The target was a polyketide cyclase from Archaea, possibly just one domain of the protein. Its site, approached here by a nanobody (VHH), combined strands, helices and loops bearing many aromatic and aliphatic side chains.

Target sequence: MVNVFNLTMIEKTFEIRARPEKIWSIIADRQGIPKLQPNILEVEVDPPGLASVGQKFTFTYRIWGREVKVFGEHVEVIPHRMLKSKQLPQGMFKGFEDTMKLEGFDHLTRVTTMG

Starting nanobody: QVQLVESGGGLVQAGGSLRLSCAVSGRIDGNPLLGWFRQAPGKEREFVATIVEFLGMTLYADSVKGRFTISRDTAKNMVFLQMNSLKIEDTALYYCAVEIPRNPFGISLNGEADYWGQGTQVTVSS

Predicted starting complex, target first:
């Protein structure tokens, strides 16, 4: 087993007062994410457009005054329900996978993130 | 609410090693940023190292990369900075710092530390 700096699965769940389709329309537009998360300065994708399997991405984060670029790829995309991505190794970073799931009920959507 | 207490500073000869500890008290939900800054006399506080758990990575200032190692003991709620091959230029007051996610689910960070310790002095002599 690897040292204490290796990734462990962390699951977080929260609810948004919107339908899954509406939430998906926002999160699948990866280049729009900086409007939602202040610590993400820019997202570039290839090919352009909404999240799709095989789409490569670059996120530019601001972390305590430093810019950090993270590279990855979407590996599973189920519209309105799930987005799974892997982040590629870089330097001493080994990479990891993360998953976002949307579950709708009534007037709420439960969002689960696992990473 | 969150309190940070550094320890482990002291006087050490150039080329030596020192290990700083930060005890973190209080409840921290989500994926906080935890790390270290330092401030030398007459200079601005500068970033040293951080653990970015939601990205699975550690970050270091260029001046300390390869010499310093940040680590965390989650069970003891402690953050450490192992400092090897110390140089006179490493002399500074070292601060533990934490940034708390902006919502309770830990997905929104502002990119600025929210809590600071009082600092622990590291003095490197020739």

Numbering runs sequentially along each chain rather than following an antibody scheme. All structures and outcomes here were computed, so real binding may differ.

At the start, the binder's Leu33, Phe37, Phe47, Thr50, Glu99 and Ala113 surrounded the target's Trp64. CDR2 lay against target residues Tyr61, Ile63, Val68, Val70 and Phe93, while CDR3 reached Phe14 and Asn39. Each design was made from the best one so far, called the parent sequence.

## Design 1: G30N+L59Y

Our model estimated that G30N+L59Y greatly diminished binding. Gly30 in CDR1 had grazed the target's Lys12, and Leu59 in CDR2 had rested on its Ile63 and Val68. The variant had no reliable pose. Tyrosine may have been too bulky for that aliphatic patch, but the edits could not be separated.

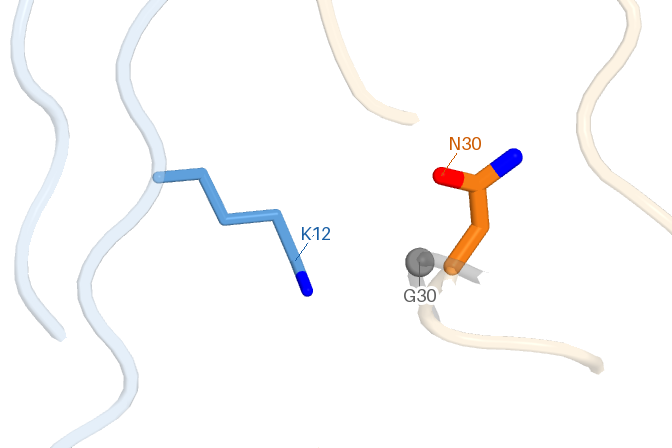
G30N near target Lys12, overlaid on the earlier pose, with the old side chain gray, the new one orange and target residues blue. These views use one predicted model apiece and draw its polar contacts as dashes; some don't hold up in repeat predictions, and the text doesn't count them.

## Design 2: L59I+F105Y+L109T+A113R

L59I+F105Y+L109T+A113R may have rendered the binder far less potent than the parent sequence, by the model's estimate. Besides altering Leu59, it put polar groups at three CDR3 positions that had packed against the target: 105 on Phe14, 109 on Asn39 and 113 on Trp64. Burying such groups is costly, though without a dependable pose no single cause stood out.

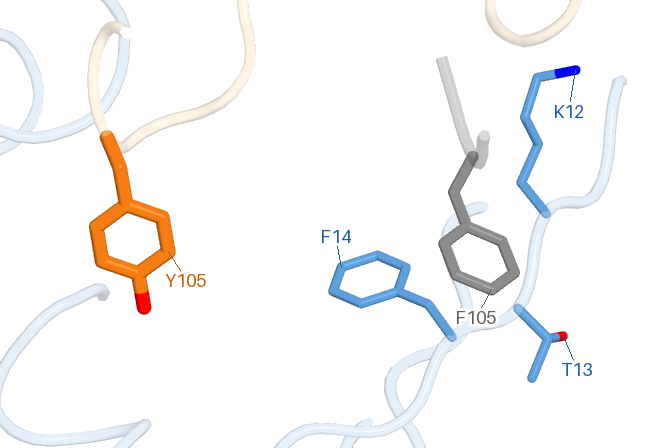
F105Y overlaid on the earlier pose, near target Lys12, Thr13 and Phe14.

## Design 3: L55M+A97D+E99L+F105W

My guess from the prediction was that L55M+A97D+E99L+F105W weakened binding severely. Leucine at 99 could not make glutamate's hydrogen bond to the target's Trp64, and Asp97 introduced a charge near that ring. The other edits changed side chains touching target Tyr61 and Val70 (position 55) and Phe14 (position 105). The model could not place this variant with confidence.

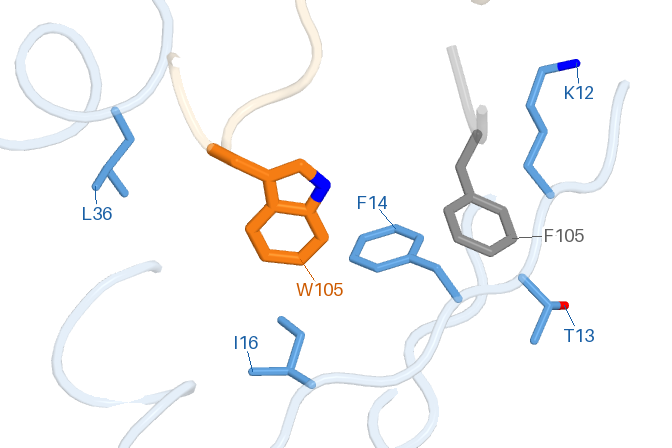
F105W overlaid on the earlier pose, near target Lys12, Phe14, Ile16 and Leu36.

## Design 4: I51A+E99R

The I51A+E99R variant was predicted to lose affinity. Ala51 shortened a CDR2 side chain that had touched the target's Phe5. Arg99 reversed the charge beside target Trp64, whose indole NH needs an acceptor that arginine's side chain cannot supply. Either could have mattered, and no trustworthy pose emerged.

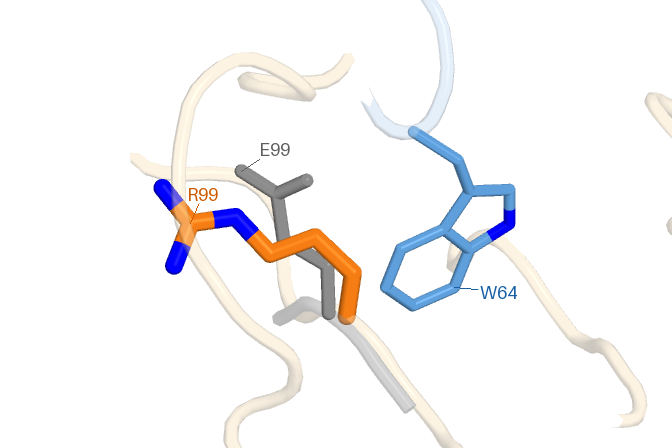
E99R beside target Trp64.

## Design 5: F105Y+G111R

F105Y+G111R likely disfavored complex formation in the model. It added a hydroxyl to the CDR3 ring lying on the target's Phe14, and a long, charged side chain where Gly111 had skimmed its Trp64. Crowding was plausible at either place, but the pose was too uncertain to tell.

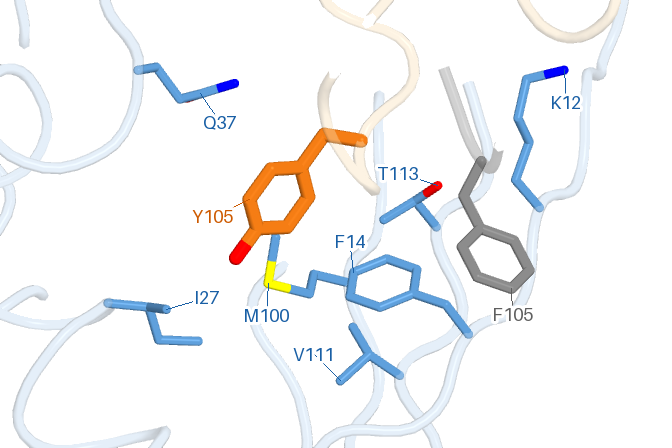
F105Y overlaid on the earlier pose, among target residues including Phe14, Ile27 and Met100.

## Design 6: L33V+M57R

Our model estimated that L33V+M57R boosted binding, and it became the parent sequence. In CDR1, the smaller Val33 kept the target's Trp64 but let go of Ile63. In CDR2, Arg57 gave up methionine's contact with target Val68, stayed on Phe93 and hydrogen-bonded to Gln87. Arginine plausibly suited this spot by offering both a greasy stem and a polar tip, though neither edit was tested alone.

Elsewhere, the backbones of binder Gly30 and Leu55 gained hydrogen bonds to target Lys12 and Gln87, respectively, while binder Asp62 lost its salt bridge to target Arg66.

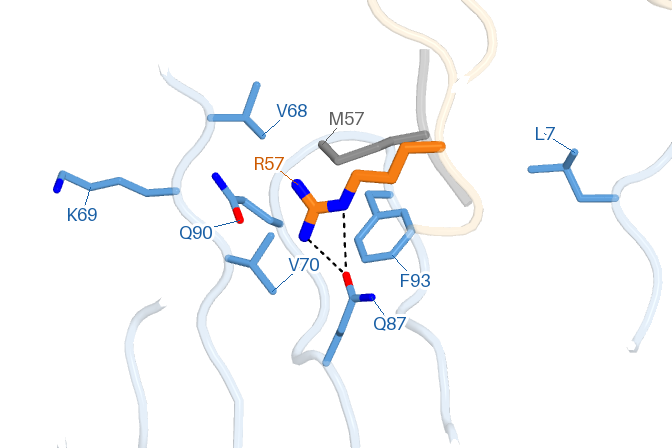
M57R near target Val68, Gln87, Gln90 and Phe93.

## Design 7: E99R+E112L

E99R+E112L may have made the binder much less potent than the parent sequence, as modelled. It removed two CDR3 acids: Glu99, hydrogen-bonded to the target's Trp64, and Glu112, salt-bridged to its Arg62. Neither replacement could play the same role, and no convincing pose remained. All three designs replacing Glu99 fared worse, although each carried other edits.

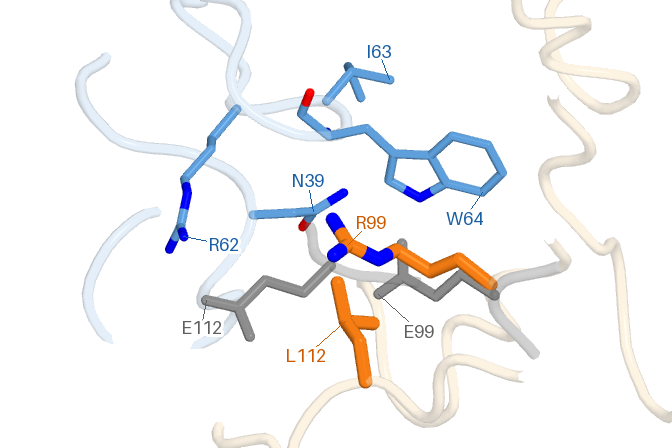
E99R and E112L overlaid on the earlier pose, near target Asn39, Arg62, Ile63 and Trp64.

## Design 8: A113P

My guess from the model was that A113P strengthened binding, and it was carried forward. Both alanine and proline at this CDR3 position packed against the target's Trp64, so no new partner explained the gain. Proline may have stiffened the loop or fitted the indole more snugly.

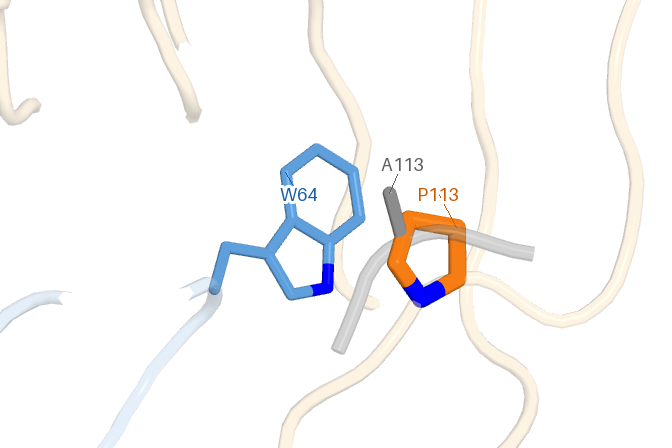
A113P against target Trp64.

## Design 9: R57T+P113N

The R57T+P113N variant was expected to lose a great deal of affinity. Arg57 had by now been hydrogen-bonding to the target's Gln87 and Gln90 while lying on Phe93, a span probably beyond threonine. Asn113 replaced the proline on target Trp64 with a polar amide. With no credible pose, the two effects remained entangled.

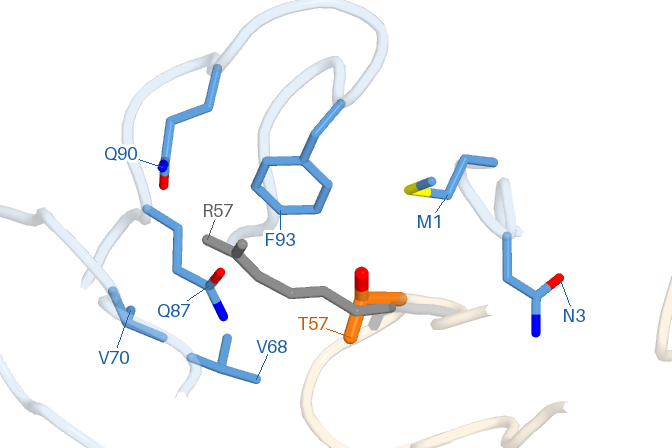
R57T overlaid on the earlier pose, near target Val68, Gln87, Gln90 and Phe93.

## Design 10: N31L+G35L+T50R+F54Y

N31L+G35L+T50R+F54Y likely disfavored complex formation strongly in the model. Leu31 removed a CDR1 amide that had hydrogen-bonded to the target's Lys12, and Tyr54 added a hydroxyl to the ring touching its Tyr61. Leu35 and Arg50 both added bulk near target Trp64, perhaps filling the space it needed, but the pose was unresolved.

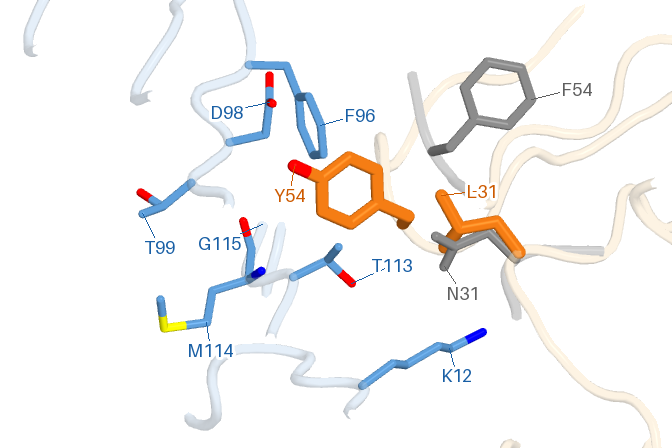
F54Y and N31L overlaid on the earlier pose, near target Lys12, Phe96 and Gly115.

## Design 11: G56R

Our model estimated that G56R left binding essentially unchanged, so it was not kept. Gly56 in CDR2 had only brushed the target's Phe93 and Phe96. Arginine packed against target Phe5 and Phe96 and hydrogen-bonded to the Gly115 backbone. However, binder Leu55 lost its backbone bond to target Gln87, which may have offset these gains.

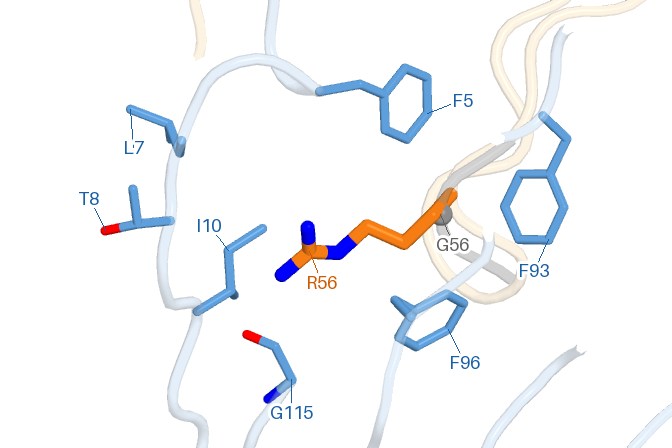
G56R near target Phe5, Phe93, Phe96 and Gly115.

## Design 12: G30S+G56R

G30S+G56R may have rendered the binder more potent, according to the model, and it became the parent sequence. Arg56 again reached the target's Phe96 and Gly115, while Ser30 lost glycine's backbone bond to Lys12. Binder Ser108 gained backbone hydrogen bonds to target Gln37 and Asn39, as Ile107 and Leu55 lost theirs to Gln37 and Gln87. Binder Phe54 took over from Val52 on target Ile63.

Since G56R alone had been neutral, Ser30 apparently made the difference in this pairing, perhaps indirectly, as it hardly touched the target.

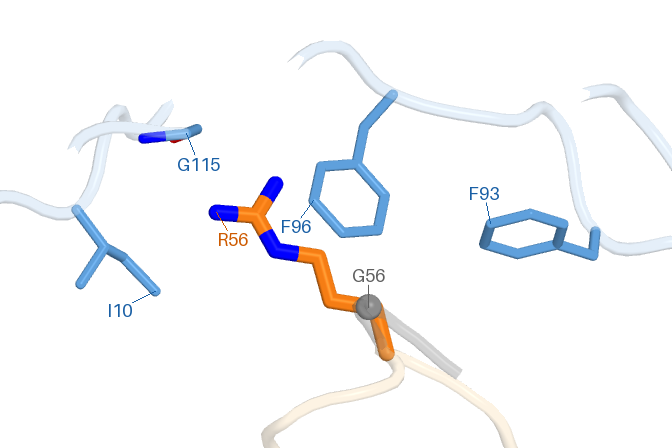
G56R near target Ile10, Phe93, Phe96 and Gly115.

## Design 13: R56I+N110F

My guess from the prediction was that R56I+N110F weakened binding. Ile56 touched the target's Phe5, Leu7, Phe93 and Phe96 but lost the hydrogen bond to Gly115. In CDR3, Phe110 settled on target Pro38, which asparagine had only grazed. Binder Leu109 also reached Pro38, and Asn103 bonded to target Gln37. The added contacts evidently did not compensate, though either edit could have been responsible.

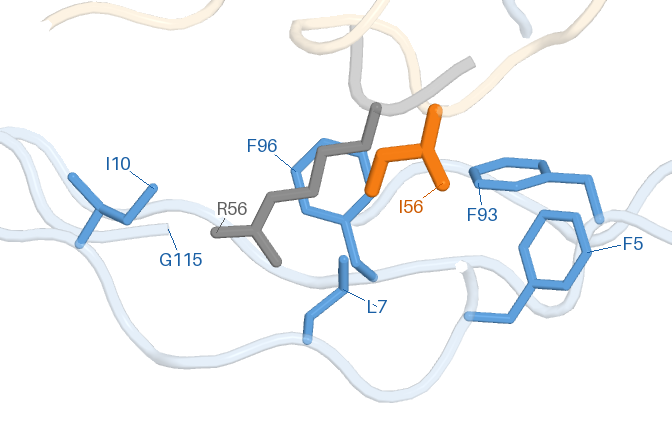
R56I among target Phe5, Leu7, Phe93, Phe96 and Gly115.

## Design 14: V98L

The V98L variant was predicted to lose affinity. Both side chains at this CDR3 position made only glancing contact with the target's Trp64. Farther along, binder Ser108 lost its hydrogen bonds to target Gln37 and Asn39, although Leu109 gained packing on Asn39 and Arg56 on Phe93. The larger leucine may have shifted the loop from its base.

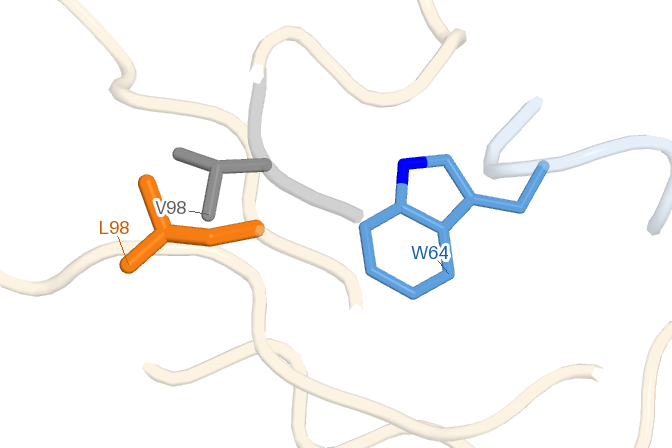
V98L near target Trp64.

## Design 15: R56N

R56N likely disfavored complex formation in the model. The shorter asparagine still touched the target's Phe96 but no longer bonded to Gly115, as with isoleucine, suggesting that arginine's reach mattered once Ser30 was present. Binder Ser108 also lost its backbone bonds and Phe54 left target Ile63, while binder Ser30 and Asn31 gained contacts with target Lys12.

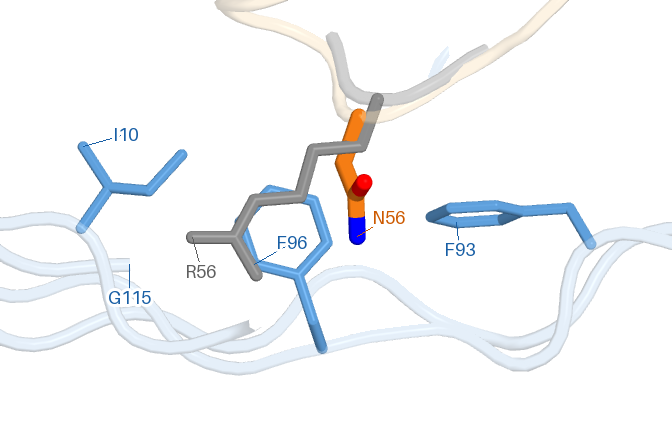
R56N near target Ile10, Phe93, Phe96 and Gly115.

## Design 16: N103D+F105L+G106L+I107N

Our model estimated that N103D+F105L+G106L+I107N boosted binding, and these CDR3 edits were kept. Leu105 retained phenylalanine's contacts with the target's Phe14 and Met100 and added Ile16, Ile23 and Ile27. Leu106 packed against target Ile26 and Leu36, where glycine had had no lasting partner. Asn107 exchanged packing on target Gln37 for a backbone hydrogen bond, while Asp103 made no steady contact.

Binder Leu109 bonded to target Asn39 as Ser108 lost its backbone bonds, and Val52 replaced Phe54 on target Ile63. The leucines' fit between strands and helices seemed the likeliest benefit, but no edit was isolated.

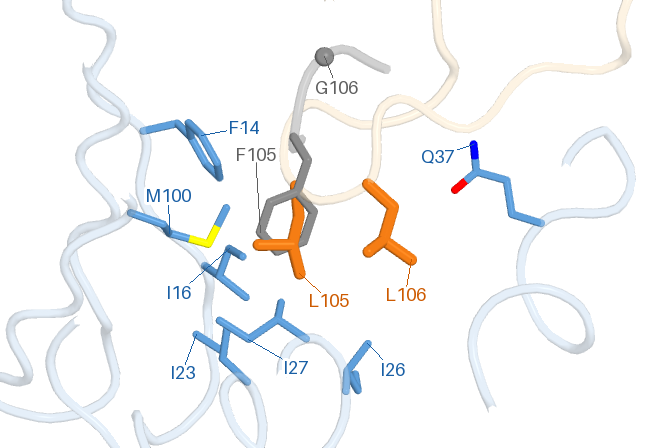
F105L and G106L among target Phe14, Ile16, Ile23, Ile26, Ile27 and Met100.

## What the predictions favored

Design 16 was the best overall, predicted to bind far better than the start, with a confidently modelled interface. It carried G30S+L33V+G56R+M57R+N103D+F105L+G106L+I107N+A113P.

Final nanobody: QVQLVESGGGLVQAGGSLRLSCAVSGRIDSNPVLGWFRQAPGKEREFVATIVEFLRRTLYADSVKGRFTISRDTAKNMVFLQMNSLKIEDTALYYCAVEIPRDPLLNSLNGEPDYWGQGTQVTVSS

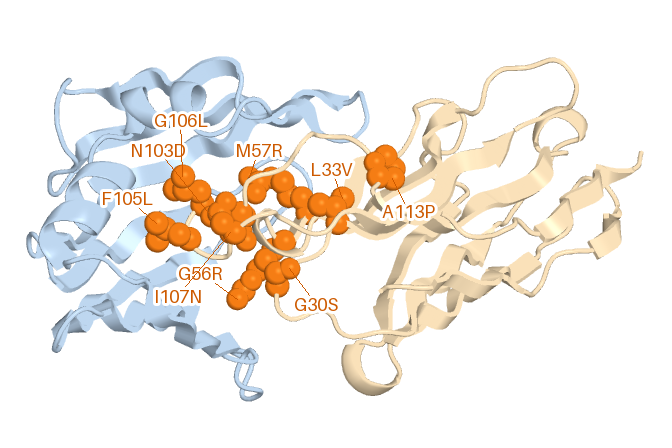
The final complex, with the target pale blue, the binder pale orange and side chains that differ from the start as orange spheres.

The predictions favored enclosing the target's Trp64 with the binder's aromatic Phe37 and Phe47 and compact Val33, Thr50, Ala97 and Pro113, with Glu99 as a hydrogen-bond partner. In CDR2, they favored hydrophobic residues at 52, 54, 55 and 59 along the target strands, plus arginines at 56 and 57 that lay on target Phe96 and Phe93 and reached polar partners. Ser30 worked alongside Arg56, and binder Asn31 and Asp62 met target Lys12 and Arg66. In CDR3, the preferred arrangement had leucines at 105 and 106 against the target's hydrophobic strand and helix residues, followed by backbone bonds to Gln37 and Asn39.

The single edits to avoid were V98L and R56N. On weaker evidence from combined edits, the predictions also disfavored replacing Glu99, adding bulk or charge around the target's Trp64, and placing tyrosine or tryptophan at binder position 105.